# Side-chain changes in a minibinder against a Lineus longissimus phosphatase

The target was dual specificity protein phosphatase 3-like isoform X1 from Lineus longissimus, or possibly one domain of it.

Target sequence: MANPKCSKEDLEAITGRNWTEQHLWVRPDHYNEVHPNIFIATGRIAKDRETLKKLGITHVLNAAQGPEPFFVKTDADYYEPFGITFKGFAGEDAEKYNISQHFDEAAEYIQGALDAGGKVLVHCIMGISRAPTLVIAYLMKRCGMTAQEAMKTVREKRDICPNEGFLQQLCDLNETLSV

Starting binder sequence: SDEEKARKFKEFLEELFPDDAEELFEKYKKAKREKGKDVSEMSEDEILKALGKPEDSSFKPMFKAFKKSLQ

All structures and binding effects described here were predicted by computer, not measured in a laboratory.

1. The first candidate made two changes to the binder's fourth helix, S58R and K68N. S58 had hydrogen-bonded to target D93, while K68 had no stable contact. Predicted affinity was similar to that of the starting design, which was retained. R58 kept the backbone bond to D93 and reached the backbone of target C161 and P162, perhaps just replacing what the serine hydroxyl had provided. N68 only grazed target L24.

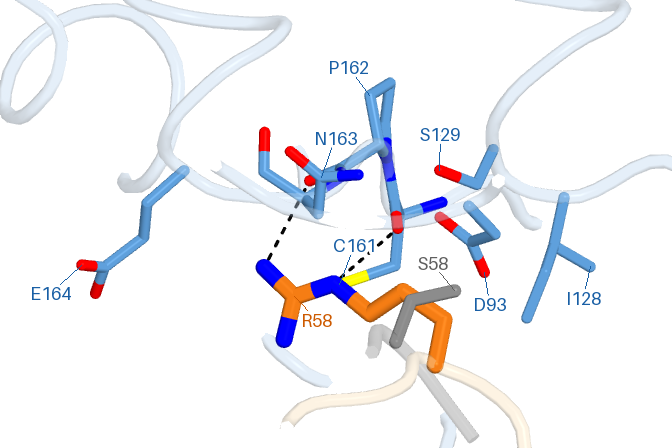
S58R near target D93, C161, P162 and N163, with the old side chain gray, the new one orange and target residues blue. Only one of the repeated predictions is pictured each time, with dashes for its possible hydrogen bonds; a bond that most other predictions lack is treated as absent in the text.

2. P18G removed a loop proline that lay against target R44. In silico, affinity was essentially unaltered, and the change was not kept. Glycine made no lasting contact, and binder D19 lost its salt bridge to target K47. New contacts from binder L16 and E23 may have compensated.

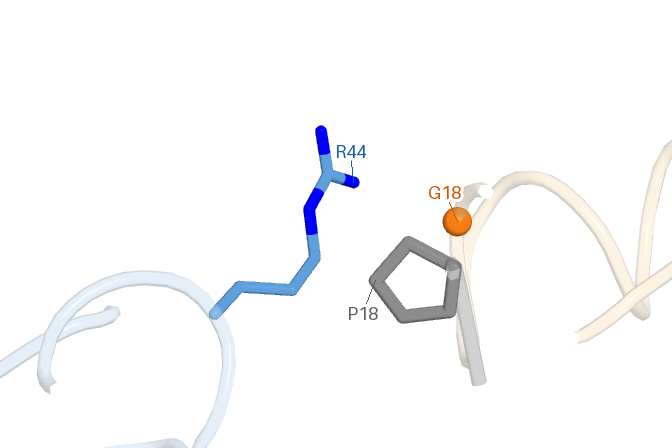
P18G beside target R44.

3. E15K and L24R put positive charges where the binder's first and second helices had touched target R27 and P69, respectively. Next to the starting design, this candidate was predicted to bind worse and was dropped. It could not be placed reliably on the target, so its contacts were unknown. Repulsion between K15 and target R27 was plausible, but neither change was tested alone.

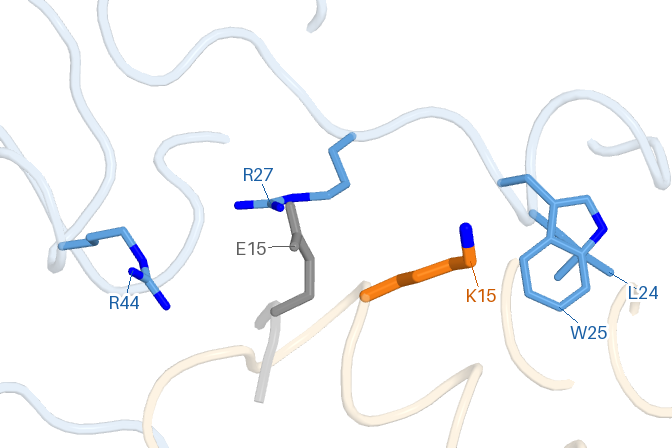
E15K with target W25, R27 and R44.

4. K35L, K53Q and P61L came together. K35 had no steady contact, the loop residue K53 rested on target F70, and P61 in helix 4 met target W19. The modelled interaction gained strength, making this the best design so far. L35 stayed off the target, Q53 still touched F70, and L61 brushed target W25 and C161. These contacts did not explain the gain, although replacing proline may have steadied the helix.

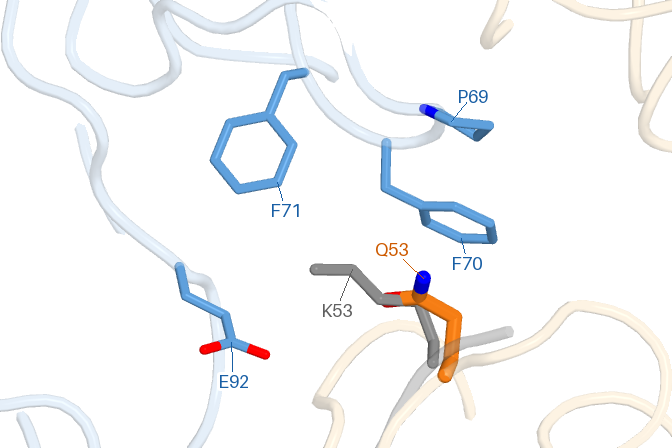
K53Q with target P69, F70 and E92.

5. D20N neutralized a loop aspartate that touched target P69 and formed a salt bridge with target K73. The computed consequence for complex formation was negligible, and D20 stayed. N20 hydrogen-bonded to K73 and the backbone of target E68 and P69, suggesting that a neutral polar group could substitute for the charge.

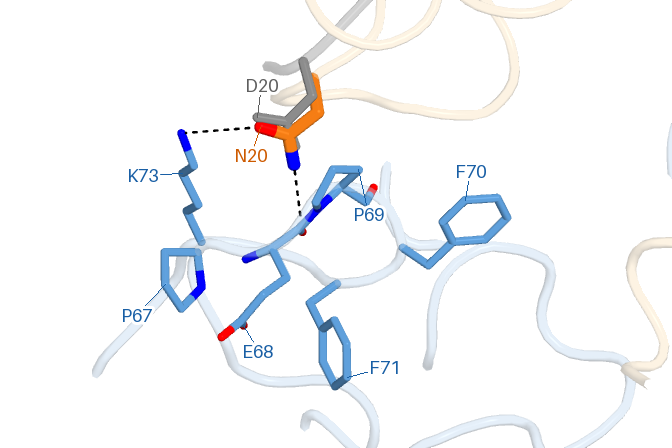
D20N among target E68, P69 and K73.

6. E15D shortened the side chain against target R27, and D20L replaced the partner of target P69 and K73. Predicted affinity was lower than for the best design so far, and both were discarded. D15 formed salt bridges with target R27 and R44, but L20 could not bond to K73. Binder F17 also lost target I125, and binder L24 and L51 lost target F70. These losses probably outweighed the new charge pairs.

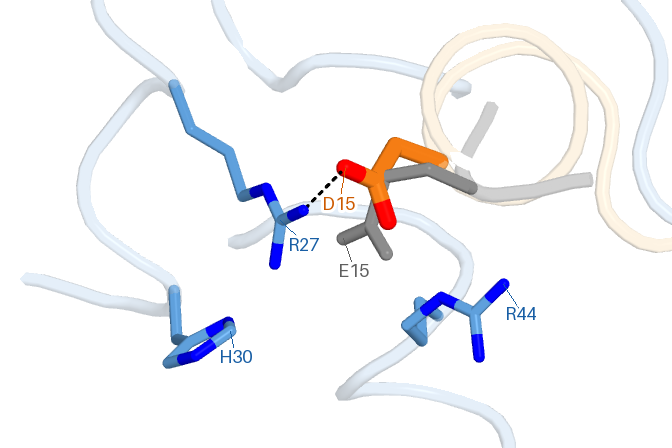
E15D with target R27, H30 and R44.

7. Q53Y placed an aromatic ring where glutamine had touched target F70. In silico, it raised affinity and was carried forward. Y53 lay against both F70 and target D93 and hydrogen-bonded to the D93 backbone, while binder E55, S57 and L61 gained contacts. Tyrosine probably helped by offering a broad surface and a polar tip together.

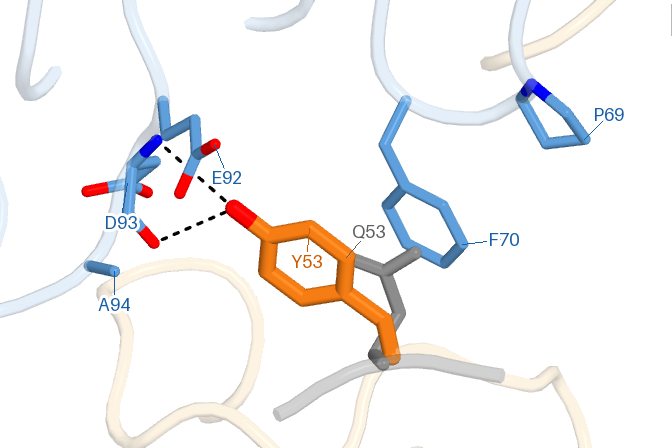
Q53Y beside target F70, D93 and A94.

8. L51F enlarged a helix 3 residue that also leaned on target F70. Next to the best design so far, this candidate was expected to bind worse, so leucine stayed. F51 still met F70, but binder D56 lost a backbone hydrogen bond with target E95. With Y53 already there, a second ring may have crowded the site.

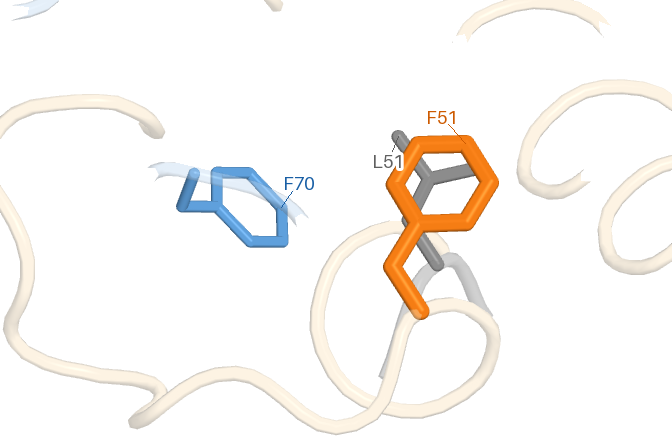
L51F next to target F70.

9. The next candidate combined E14D, S57K and K68V. E14 had grazed target R44, S57 sat against target D93, and K68 touched target L24. The modelled interaction lost a great deal of strength, and none was kept. D14 and V68 preserved their contacts, whereas K57 left D93 and only skimmed target E95 and E164. Binder Y53, E55 and D56 lost contacts with target residues 93 to 95, hinting that lysine fitted poorly beside this loop, though its effect was not isolated.

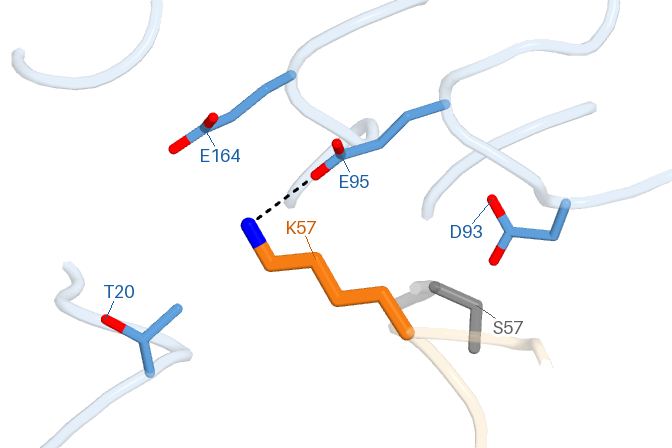
S57K with target D93, E95 and E164.

10. E14A, E55D and F59M altered a slight contact with target R44, a contact with target A94, and a helix 4 ring lying against target F70, D93 and I125. The predicted consequence for binding was little difference, and the candidate was set aside. The binder shifted position: A14 lost contact, D55 just reached A94, and M59 moved to target M126. Methionine's long hydrophobic chain may have allowed an alternative fit, despite the loss of the Y53 hydrogen bond to the target.

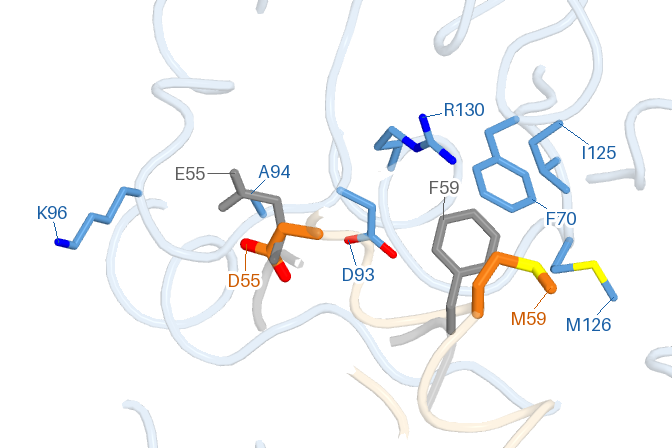
F59M and E55D with target F70, D93, A94, I125 and M126.

11. F25W enlarged a helix 2 residue with no steady target contact. Computed affinity was lower than for the best design so far, and phenylalanine was retained. The tryptophan did not engage the target either, so contacts offered no explanation. Its bulk may have disturbed the binder's own fold.

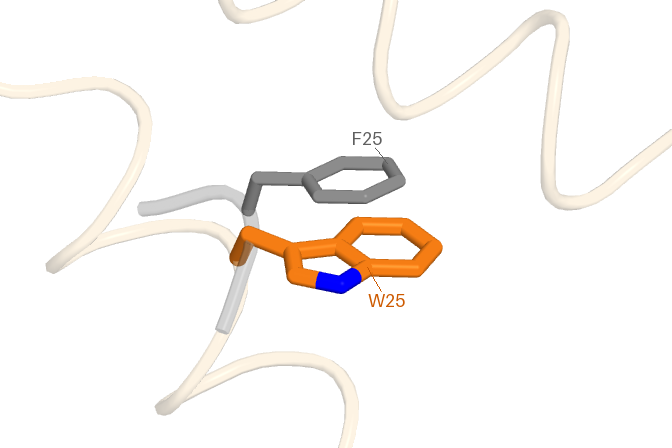
F25W, with no target residue close enough to be drawn.

12. K64H replaced a helix 4 lysine that by now only brushed target E21. In silico, affinity rose, and this became the best design so far. H64 made no stable contact with the target, so the gain was attributable to this change but had no evident cause at the interface.

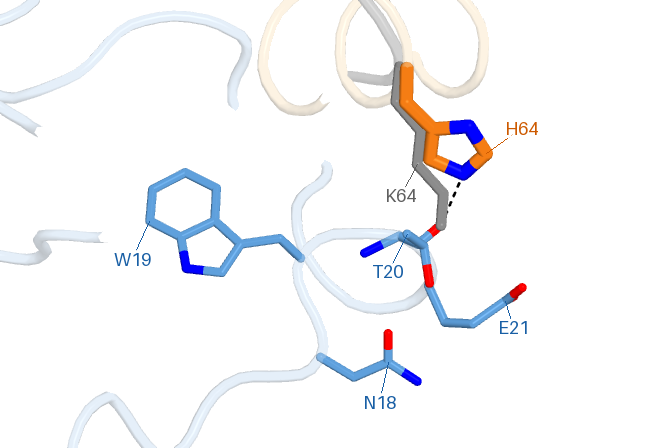
K64H near target W19, T20 and E21.

13. F59H and A65L both changed helix 4. F59 had contacted target F70, D93, I125 and M126, while A65 lightly touched target H23, W25 and V26. Next to the best design so far, the candidate was predicted to bind far worse and was rejected. L65 reached target W19 and W25, but H59 lost F70 and I125, and binder L48 also left F70. A polar ring probably suited this hydrophobic patch poorly, although A65L may have contributed.

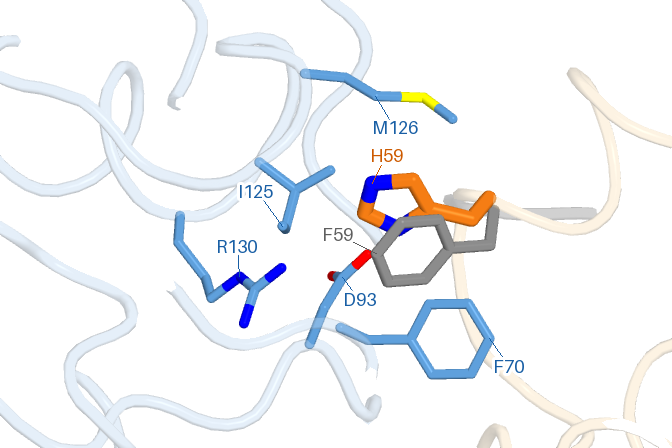
F59H among target F70, D93, I125 and M126.

14. L16Y, L24H and M62W introduced three rings. L16 had grazed target I125 and M126, binder L24 touched target P69, and M62 lay against target P28, M126 and I128. The modelled interaction weakened sharply, and all three were dropped. Y16 reached further, hydrogen-bonding to the P28 backbone, W62 added target W25, and H24 kept P69. However, the binder shifted, and its E15, L48 and Y53 lost contacts. The combined bulk may have displaced it.

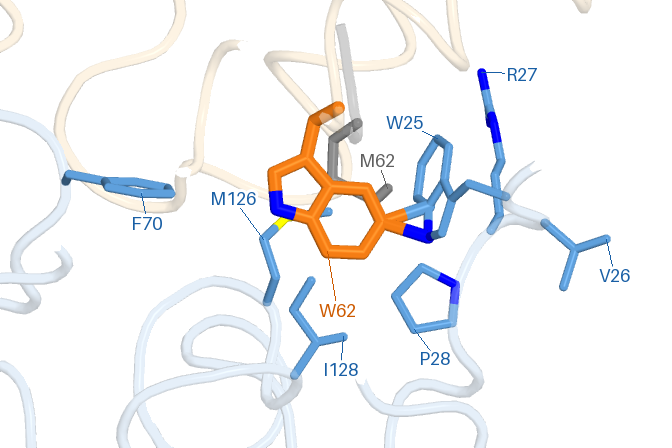
M62W with target W25, P28, M126 and I128.

15. L51F returned, paired with Y53K. Both old residues touched target F70, and Y53 also bonded to the backbone of target D93. The computed consequence for complex formation was a gain, and both were kept. F51 and K53 each met F70, now joined by binder D56, although the tyrosine's hydrogen bond was gone. Since L51F had been unfavorable beside Y53, the site seemed to prefer one ring with a flexible neighbor.

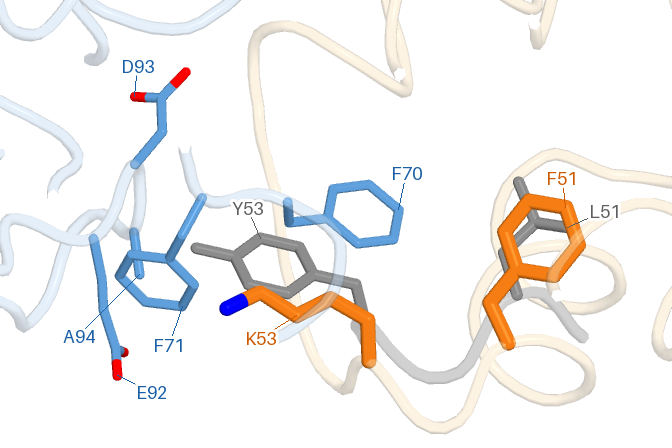
Y53K and L51F with target F70, E92 and D93.

16. This candidate carried D20L, F59V and K68M. D20 had engaged target P69 and K73, F59 touched target F70, and K68 skimmed target L24. Predicted affinity was much lower than for the best design so far, and the changes were discarded. L20 kept P69 but lost the salt bridge, the smaller V59 still reached F70, and M68 grazed target E21. Binder L24 and L48 lost P69 and F70, respectively. Lost polar bonding and thinner hydrophobic cover were both possible causes.

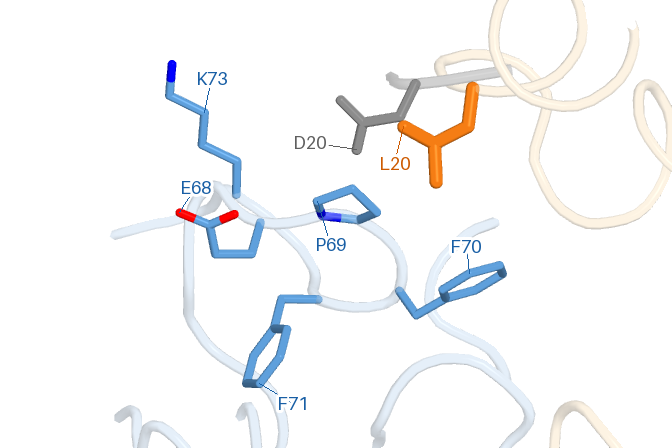
D20L beside target E68, P69 and K73.

Candidate 15 was the best design overall, with a confidently modelled interface and far better predicted binding than the start. It carried K35L, L51F, P61L and K64H, with position 53 back at lysine.

Final binder sequence: SDEEKARKFKEFLEELFPDDAEELFEKYKKAKRELGKDVSEMSEDEILKAFGKPEDSSFKLMFHAFKKSLQ

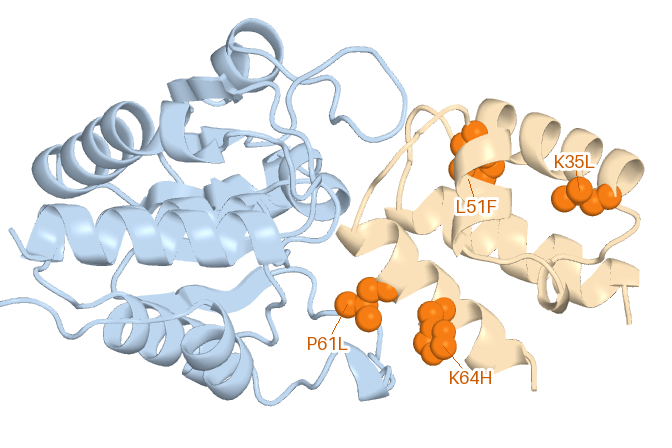
The whole final complex, with the target pale blue, the binder pale orange and side chains that differ from the start as orange spheres.

The predictions favored surrounding target F70 with binder F17, L48, F51, K53 and F59, and covering the nearby target I125, M126 and I128 with binder F17, L16 and M62. Position 59 appeared to need a large hydrophobic side chain, either phenylalanine or methionine. One aromatic ring at 51 or 53 fared better than rings at both. Binder L61 added contact with target W19 and C161.

Around this core, the models favored aspartate or asparagine at binder position 20 for target K73, glutamate at 15 beside target R27, leucine at 24 against target P69, and serines at 57 and 58 along target D93, though arginine was tolerated at 58. They argued against tryptophan at binder position 25 and, less certainly because these came in combinations, against leucine at 20, lysine at 15 or 57, histidine or valine at 59, and rings at 16, 24 and 62 together. Extra contacts did little for predicted affinity when the fit around target F70 and D93 loosened.